# Side-chain substitutions in a minibinder against an Arthrobacter DUF2293 protein

Target, a DUF2293 domain-containing protein from Arthrobacter: MDARTQDYRRLRRAVTECVNAHDLLGVLDDAPPDEYDPEIEDFTRLIAKGQPMTPEVVAGVCHKWFGDSKKPTPRITALANDLRRVQLEWNG

Starting minibinder, 93 residues: SDEDDLKKMKKLILMHQELLKKNPNPPEKILEVIKSRHVNMLKWLVEHRPDLIFKEDPNIEEKIEKLKKLKDPKEIIKVVKSKLPIMLKVIDQ

Folding the sequences together gives this model.
């Protein structure tokens, strides 16, 4: 496996840990562990493409997949801040 | 892309089918999440695949609105289970 694929898998794992820790829908105790995979894949792609992970961007992904308002909530802002930290660490 | 989003929706639909098979009476919180994602996926299909979804169910918009309002867990499960095959058919086209 080449270094770019390993870097992307490392990023996806970090995004997964972040999204699952926040568990915005409060369901992971009873839902499959991959319930958030659509959001995780969108976030990972956006980070890898250099899209800054602002609360508005994160709210847009959440709106797309579970129909929330596009307006950021405090919980969405908290997730966005963590995803931005992951992004900055991944970019160096 | 629409194609990537359809693949993700297919995974969600299959995950929800398996969840409801293992637990025919899931906790209310889980069922509300399933309902919400189901409504949103149907709305997405109406917006992005209108020709296919309306061909399968000409009254789909009315049915989406009825599902949003459903509170009875047994009624929610019944409607979700009836629409999952239709959604898969549209996605696989």

The target site comprised a loop running from L25 to D34, an acidic helical stretch carrying E35, E39, E41 and D42, and a patch around the aromatic W65 and F66. Binder helix 1 lay along the acidic stretch and W65, while helix 2 reached from the loop to the aromatic patch. All structures and binding outcomes described here were computed, not measured. Each design was made from the running best and compared with it, and every substitution refers to the binder.

## The target loop and the edges of the site

Scoring L19->Y + N40->W suggested much poorer binding. Binder L19, in helix 1, had rested on target P32, and N40, in helix 2, had hydrogen-bonded to the backbone of target K64. The variant could not be placed reliably on the target. Crowding by the larger rings was plausible, but neither substitution could be singled out.

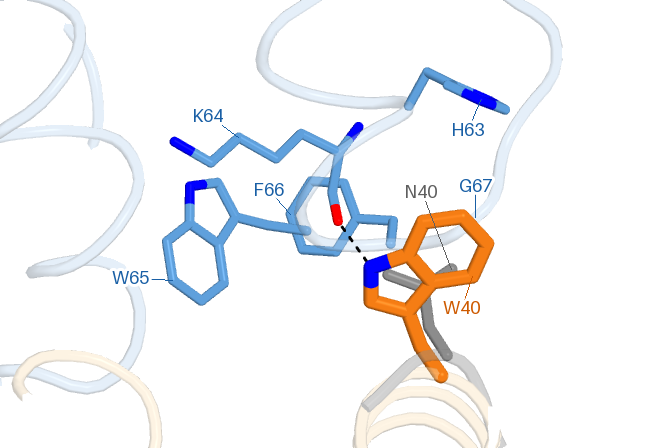
Binder N40->W near target H63 to G67, with the old side chain in gray, the new one in orange and target residues in blue. In every panel, a dashed line is a polar contact in that particular model; only those that persist from model to model count as bonds in the text.

H16->K + I30->W amounted to a roughly neutral change in predicted binding and was not kept. Binder I30, in helix 2, had lain against target V27 and D30; tryptophan covered target D30, A31 and P32 and hydrogen-bonded to E35. Position 16, in helix 1, only grazed target E35 with either residue. Helix 1 lost some packing elsewhere, which may have offset the ring's wider reach.

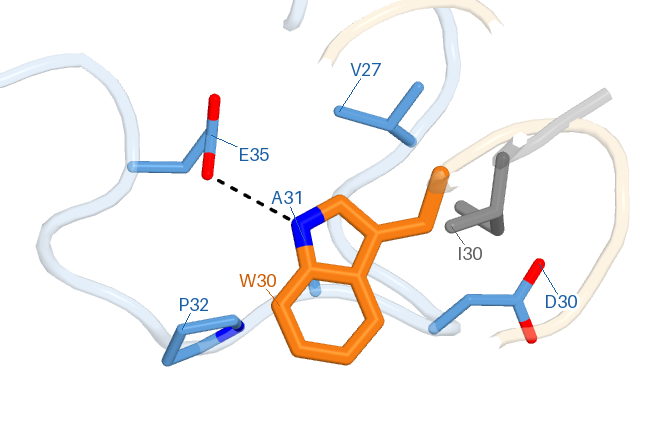
Binder I30->W beside target V27, D30, A31, P32 and E35.

The K29->L variant was predicted to lose much of its affinity. Binder K29, in helix 2, had touched target G26 and hydrogen-bonded to its backbone. A leucine side chain cannot donate that bond, but the variant yielded no dependable complex, leaving the size of the loss unexplained.

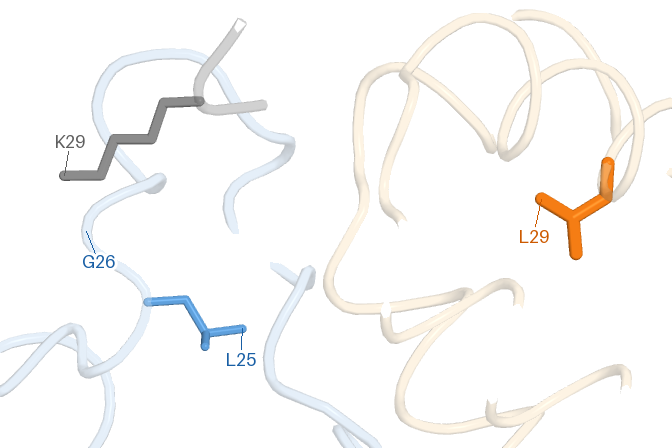
Binder K29->L, laid onto the earlier design's pose, near target L25 and G26.

## The acidic stretch and its flanks

For modelled binding, K8->V + R37->T was very harmful. Binder K8, in helix 1, had formed a salt bridge with target D42. Binder R37, in helix 2, had paired with target E35 and E39, hydrogen-bonded to the W65 backbone and leaned on F66. No reliable binding mode remained, perhaps because short, neutral side chains left these acids without their partners.

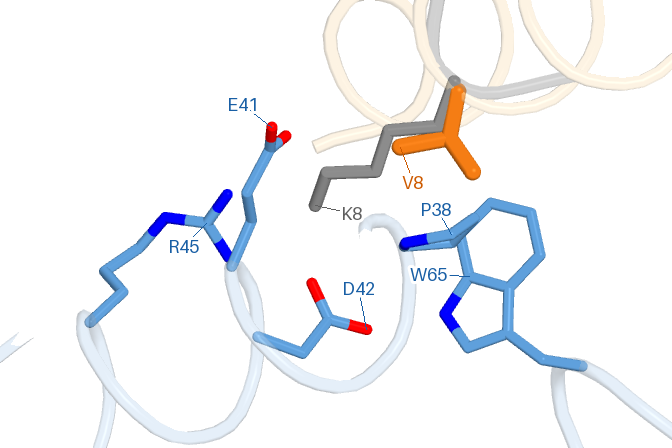
Binder K8->V, superimposed on the earlier design's pose, with target P38, E41, D42, R45 and W65.

Against the target, R37->F made for a worse predicted binder. Phenylalanine sat against target W65 and F66 but gave up the salt bridges and the backbone hydrogen bond. Binder K11 also lost its pairing with target E41. Aromatic packing apparently could not replace the polar interactions of arginine.

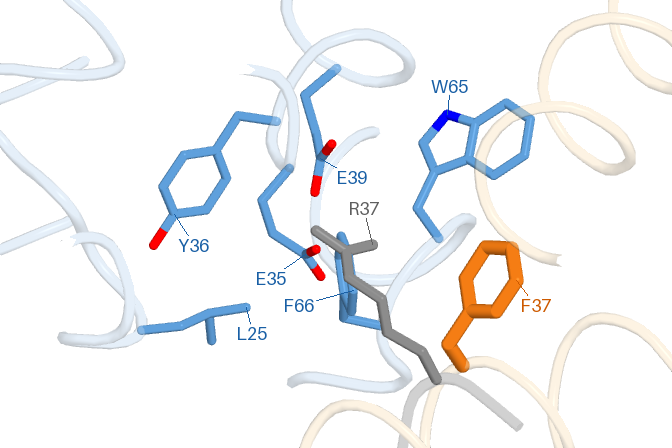
Binder R37->F among target E35, E39, W65 and F66.

Engineered into the running best, I30->T + N40->D loosened computed binding. Threonine only brushed the target loop where isoleucine had packed, and aspartate hydrogen-bonded to the backbone of target G67 instead of K64. Either the lost nonpolar contact or the extra negative charge facing an acidic target could have been responsible.

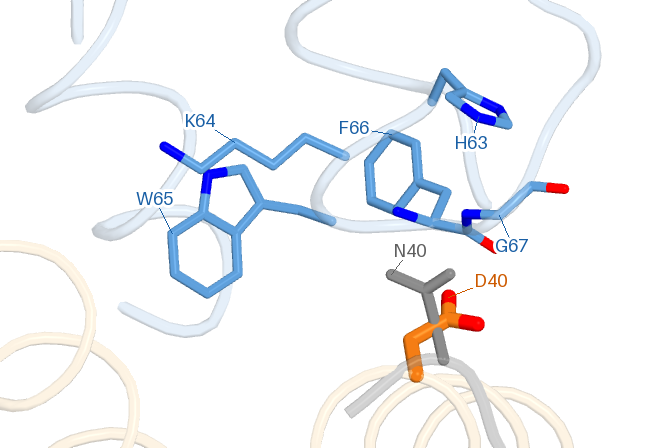
Binder N40->D alongside target H63 to G67.

Evaluation of D4->S + V33->R pointed to poorer predicted binding. Serine, early in helix 1, lost the salt bridge from binder D4 to target R45 and found no stable replacement. In helix 2, arginine kept valine's contacts with target L25 and V27, but set a charge against nonpolar side chains. Both changes may have carried a cost.

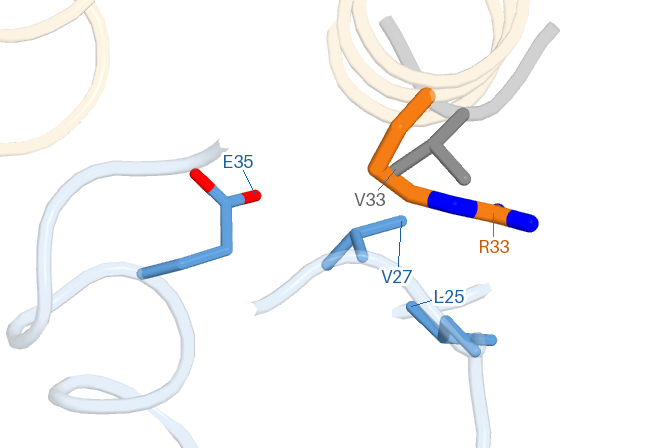
Binder V33->R with target L25, V27 and E35.

I30->V + R37->M ranked as a downgrade to expected binding. Valine retained contact with target D30 but not V27. Methionine, like phenylalanine before it, lay against target W65 and F66 and offered no charge to E35 or E39. This design alone could not apportion the loss.

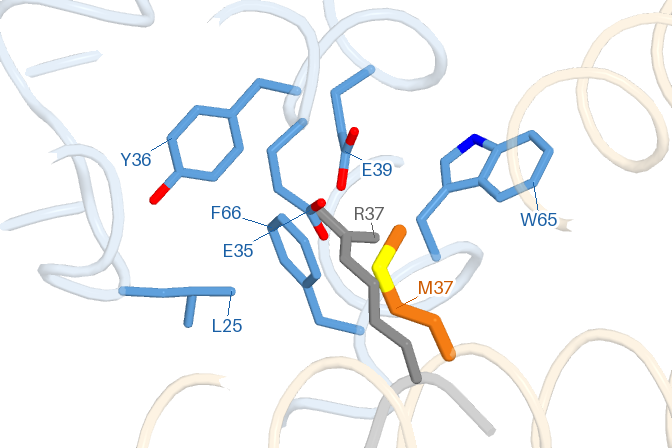
Binder R37->M facing target E35, E39, W65 and F66.

## Around target K64, W65 and F66

The V33->A + N40->Y variant lost predicted affinity. Alanine still reached target L25 but no longer V27, while tyrosine traded the backbone hydrogen bond to target K64 for packing against that residue. The ring's contact seemingly did not repay what the pair gave up.

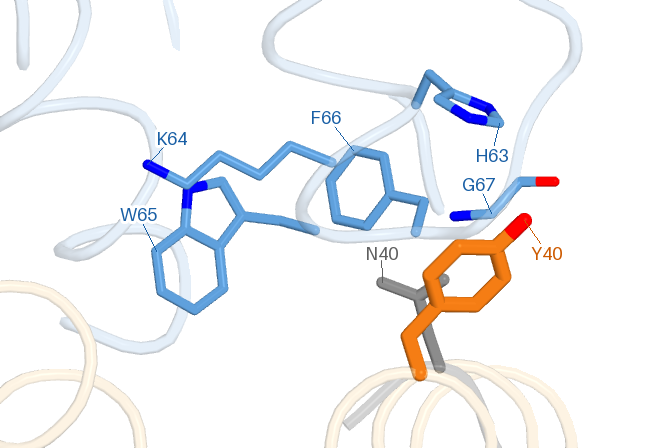
Binder N40->Y next to target H63 to G67.

For computed binding, D5->H was harmful. Binder D5, in helix 1, had formed a salt bridge with target K64 and touched W65, despite lying near the like-charged D42. Histidine packed against target K64 and W65 without the bridge, suggesting that the ion pair was worth more than relief from the repulsion.

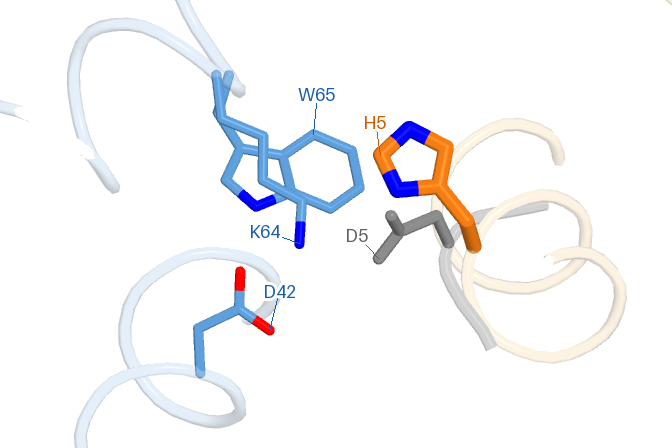
Binder D5->H near target D42, K64 and W65.

R37->K made for a weaker binder in the predictions. Lysine preserved the salt bridges to target E35 and E39 and the contact with F66, but hydrogen-bonded to the backbone of E35 instead of W65. Positive charge alone thus appeared insufficient; arginine's broad guanidinium group may better span the acids and the W65 backbone.

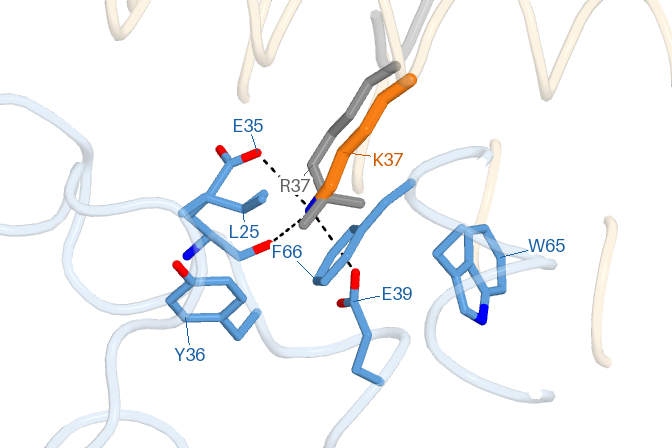
Binder R37->K amid target E35, E39, W65 and F66.

## The target loop and neighboring E35

Introduced into the running best, K29->T roughly preserved modelled binding and was not retained. Threonine lost the hydrogen bond to target G26 and only skimmed V27. That bond therefore seemed dispensable, so its removal was unlikely to explain the earlier leucine result. The position may simply suit a polar side chain.

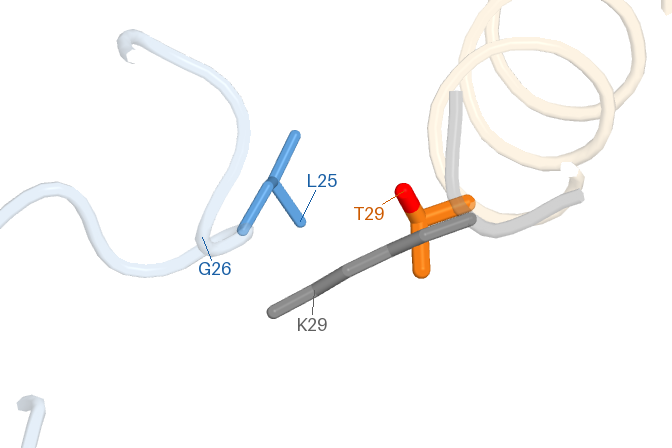
Binder K29->T beside target L25 and G26.

Scoring I30->V alone suggested better binding, and this design became the running best. The smaller side chain stayed on target D30 and exchanged contact with V27 for A31, perhaps fitting the loop more comfortably while remaining nonpolar. The predicted gain also implicated R37->M in the earlier loss by I30->V + R37->M.

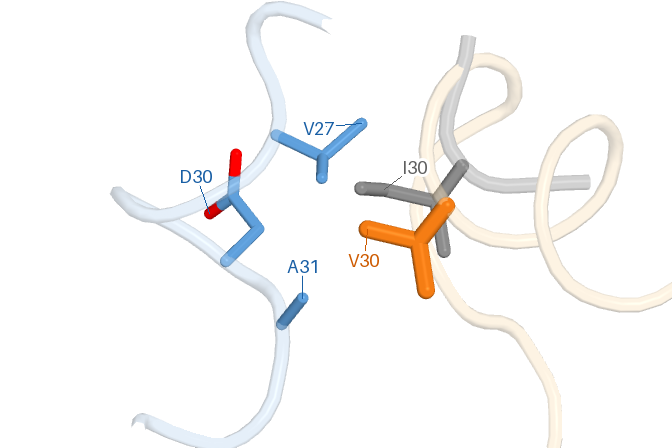
Binder I30->V against target V27, D30 and A31.

D5->E + R37->P represented a severe downgrade to predicted binding. No trustworthy complex was obtained. Glutamate kept the charge with which binder D5 had engaged target K64, whereas proline removed the side chain bridging target E35 and E39 and could distort helix 2. Proline was the likelier cause, although it was not tested alone.

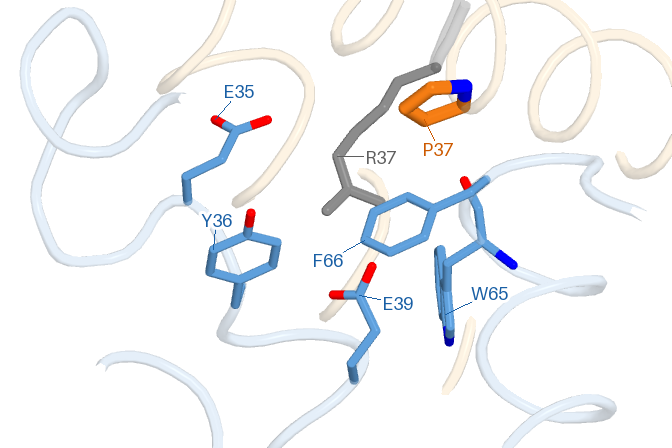
Binder R37->P with target E35, Y36, E39, W65 and F66.

The L19->F variant gained predicted affinity and was carried forward with V30. Leucine had contacted only target P32; phenylalanine covered A31 as well, consistent with the tendency of aromatic rings to pack well against proline. The earlier loss with L19->Y + N40->W thus more likely reflected the tryptophan or the tyrosine hydroxyl than a ring at position 19.

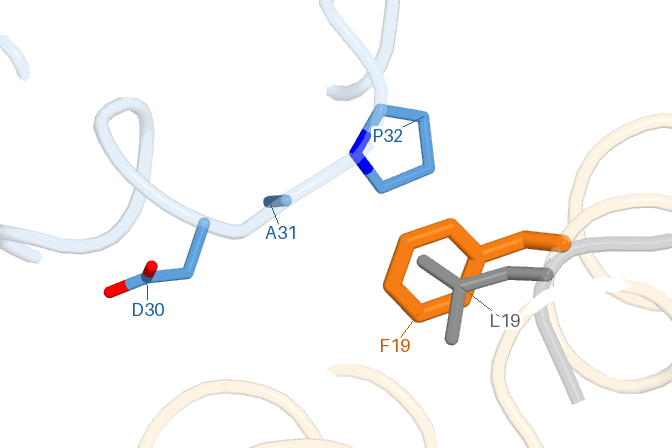
Binder L19->F near target D30, A31 and P32.

## The helical face of the site

For expected binding, L12->R + H16->Y was detrimental. In helix 1, arginine kept leucine's contact with target P38 and added salt bridges to D34 and E35 and a hydrogen bond to the D34 backbone. Tyrosine maintained the hydrogen bond that binder H16 now made to target E35 and packed against that residue, while binder M15 lost contact with it. The contacts did not readily explain the result, although stripping water from charged groups can cost more than new pairings return.

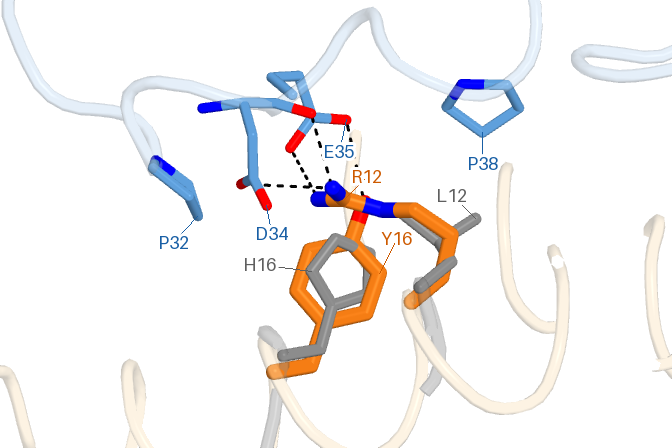
Binder L12->R + H16->Y alongside target P32, D34, E35 and P38.

Against the target, K8->T + N40->M made for a better predicted binder, and both substitutions were kept. Binder K8 had paired with target D42 but sat close to the like-charged K64. Threonine gave up both interactions, hydrogen-bonded to target E41 and nestled against P38 and W65. Methionine replaced asparagine's backbone hydrogen bonds to target K64 and W65 with packing across H63 to G67, possibly helped by its flexibility. Binder D4 and K11 also regained salt bridges with target R45 and E41, respectively. Neither substitution could be credited separately.

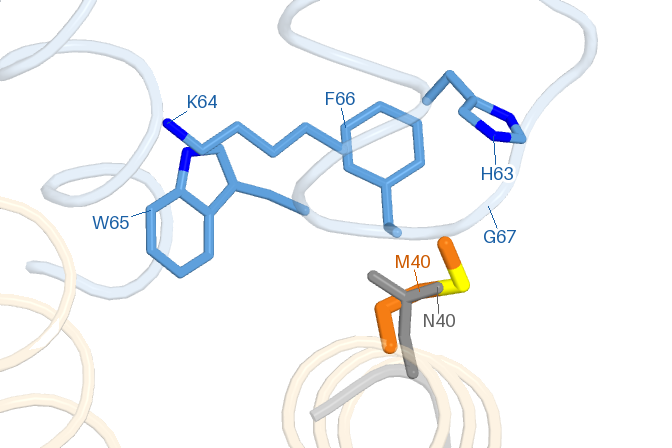
Binder N40->M beside target H63, K64, W65, F66 and G67.

## What the target favors in a binder

The best design overall carried K8->T + L19->F + I30->V + N40->M and was predicted to bind far better than the start, with a confidently modelled interface.

Final sequence: SDEDDLKTMKKLILMHQEFLKKNPNPPEKVLEVIKSRHVMMLKWLVEHRPDLIFKEDPNIEEKIEKLKKLKDPKEIIKVVKSKLPIMLKVIDQ

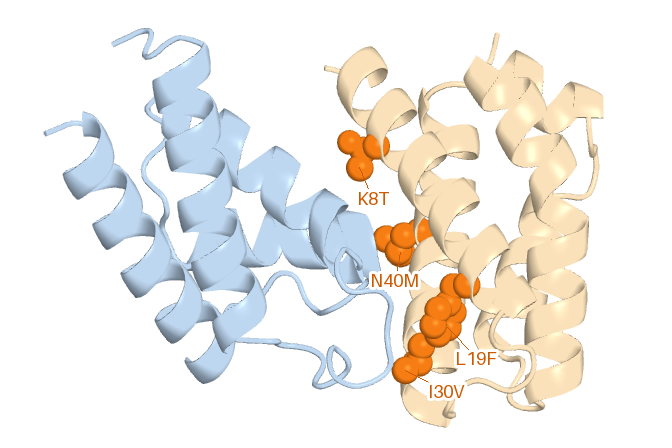
The whole final complex, with the target in pale blue, the binder in pale orange and side chains that differ from the start as orange spheres.

The predictions most consistently favored arginine at binder position 37, where it joined target E35 and E39 to the W65 backbone and F66. Along the target loop they favored nonpolar side chains of fitting size: phenylalanine at binder position 19 and valine at 30. Aspartate was preferred to histidine at binder position 5, opposite target K64, and position 29 accepted either lysine or threonine.

Evidence elsewhere came from paired substitutions and was less specific. It favored threonine at binder position 8 together with methionine at 40, both touching target W65, and supported keeping binder D4, L12, H16 and V33.

The predictions argued against replacing binder R37, even with lysine, and against leucine at position 29. Designs with tryptophan, tyrosine or aspartate at 40, or arginine at 12 or 33, also fared worse, though each carried a second change. Despite the acidity of the site, the predicted gains came from designs that kept the central arginine and refined the packing around it, without adding positive charge.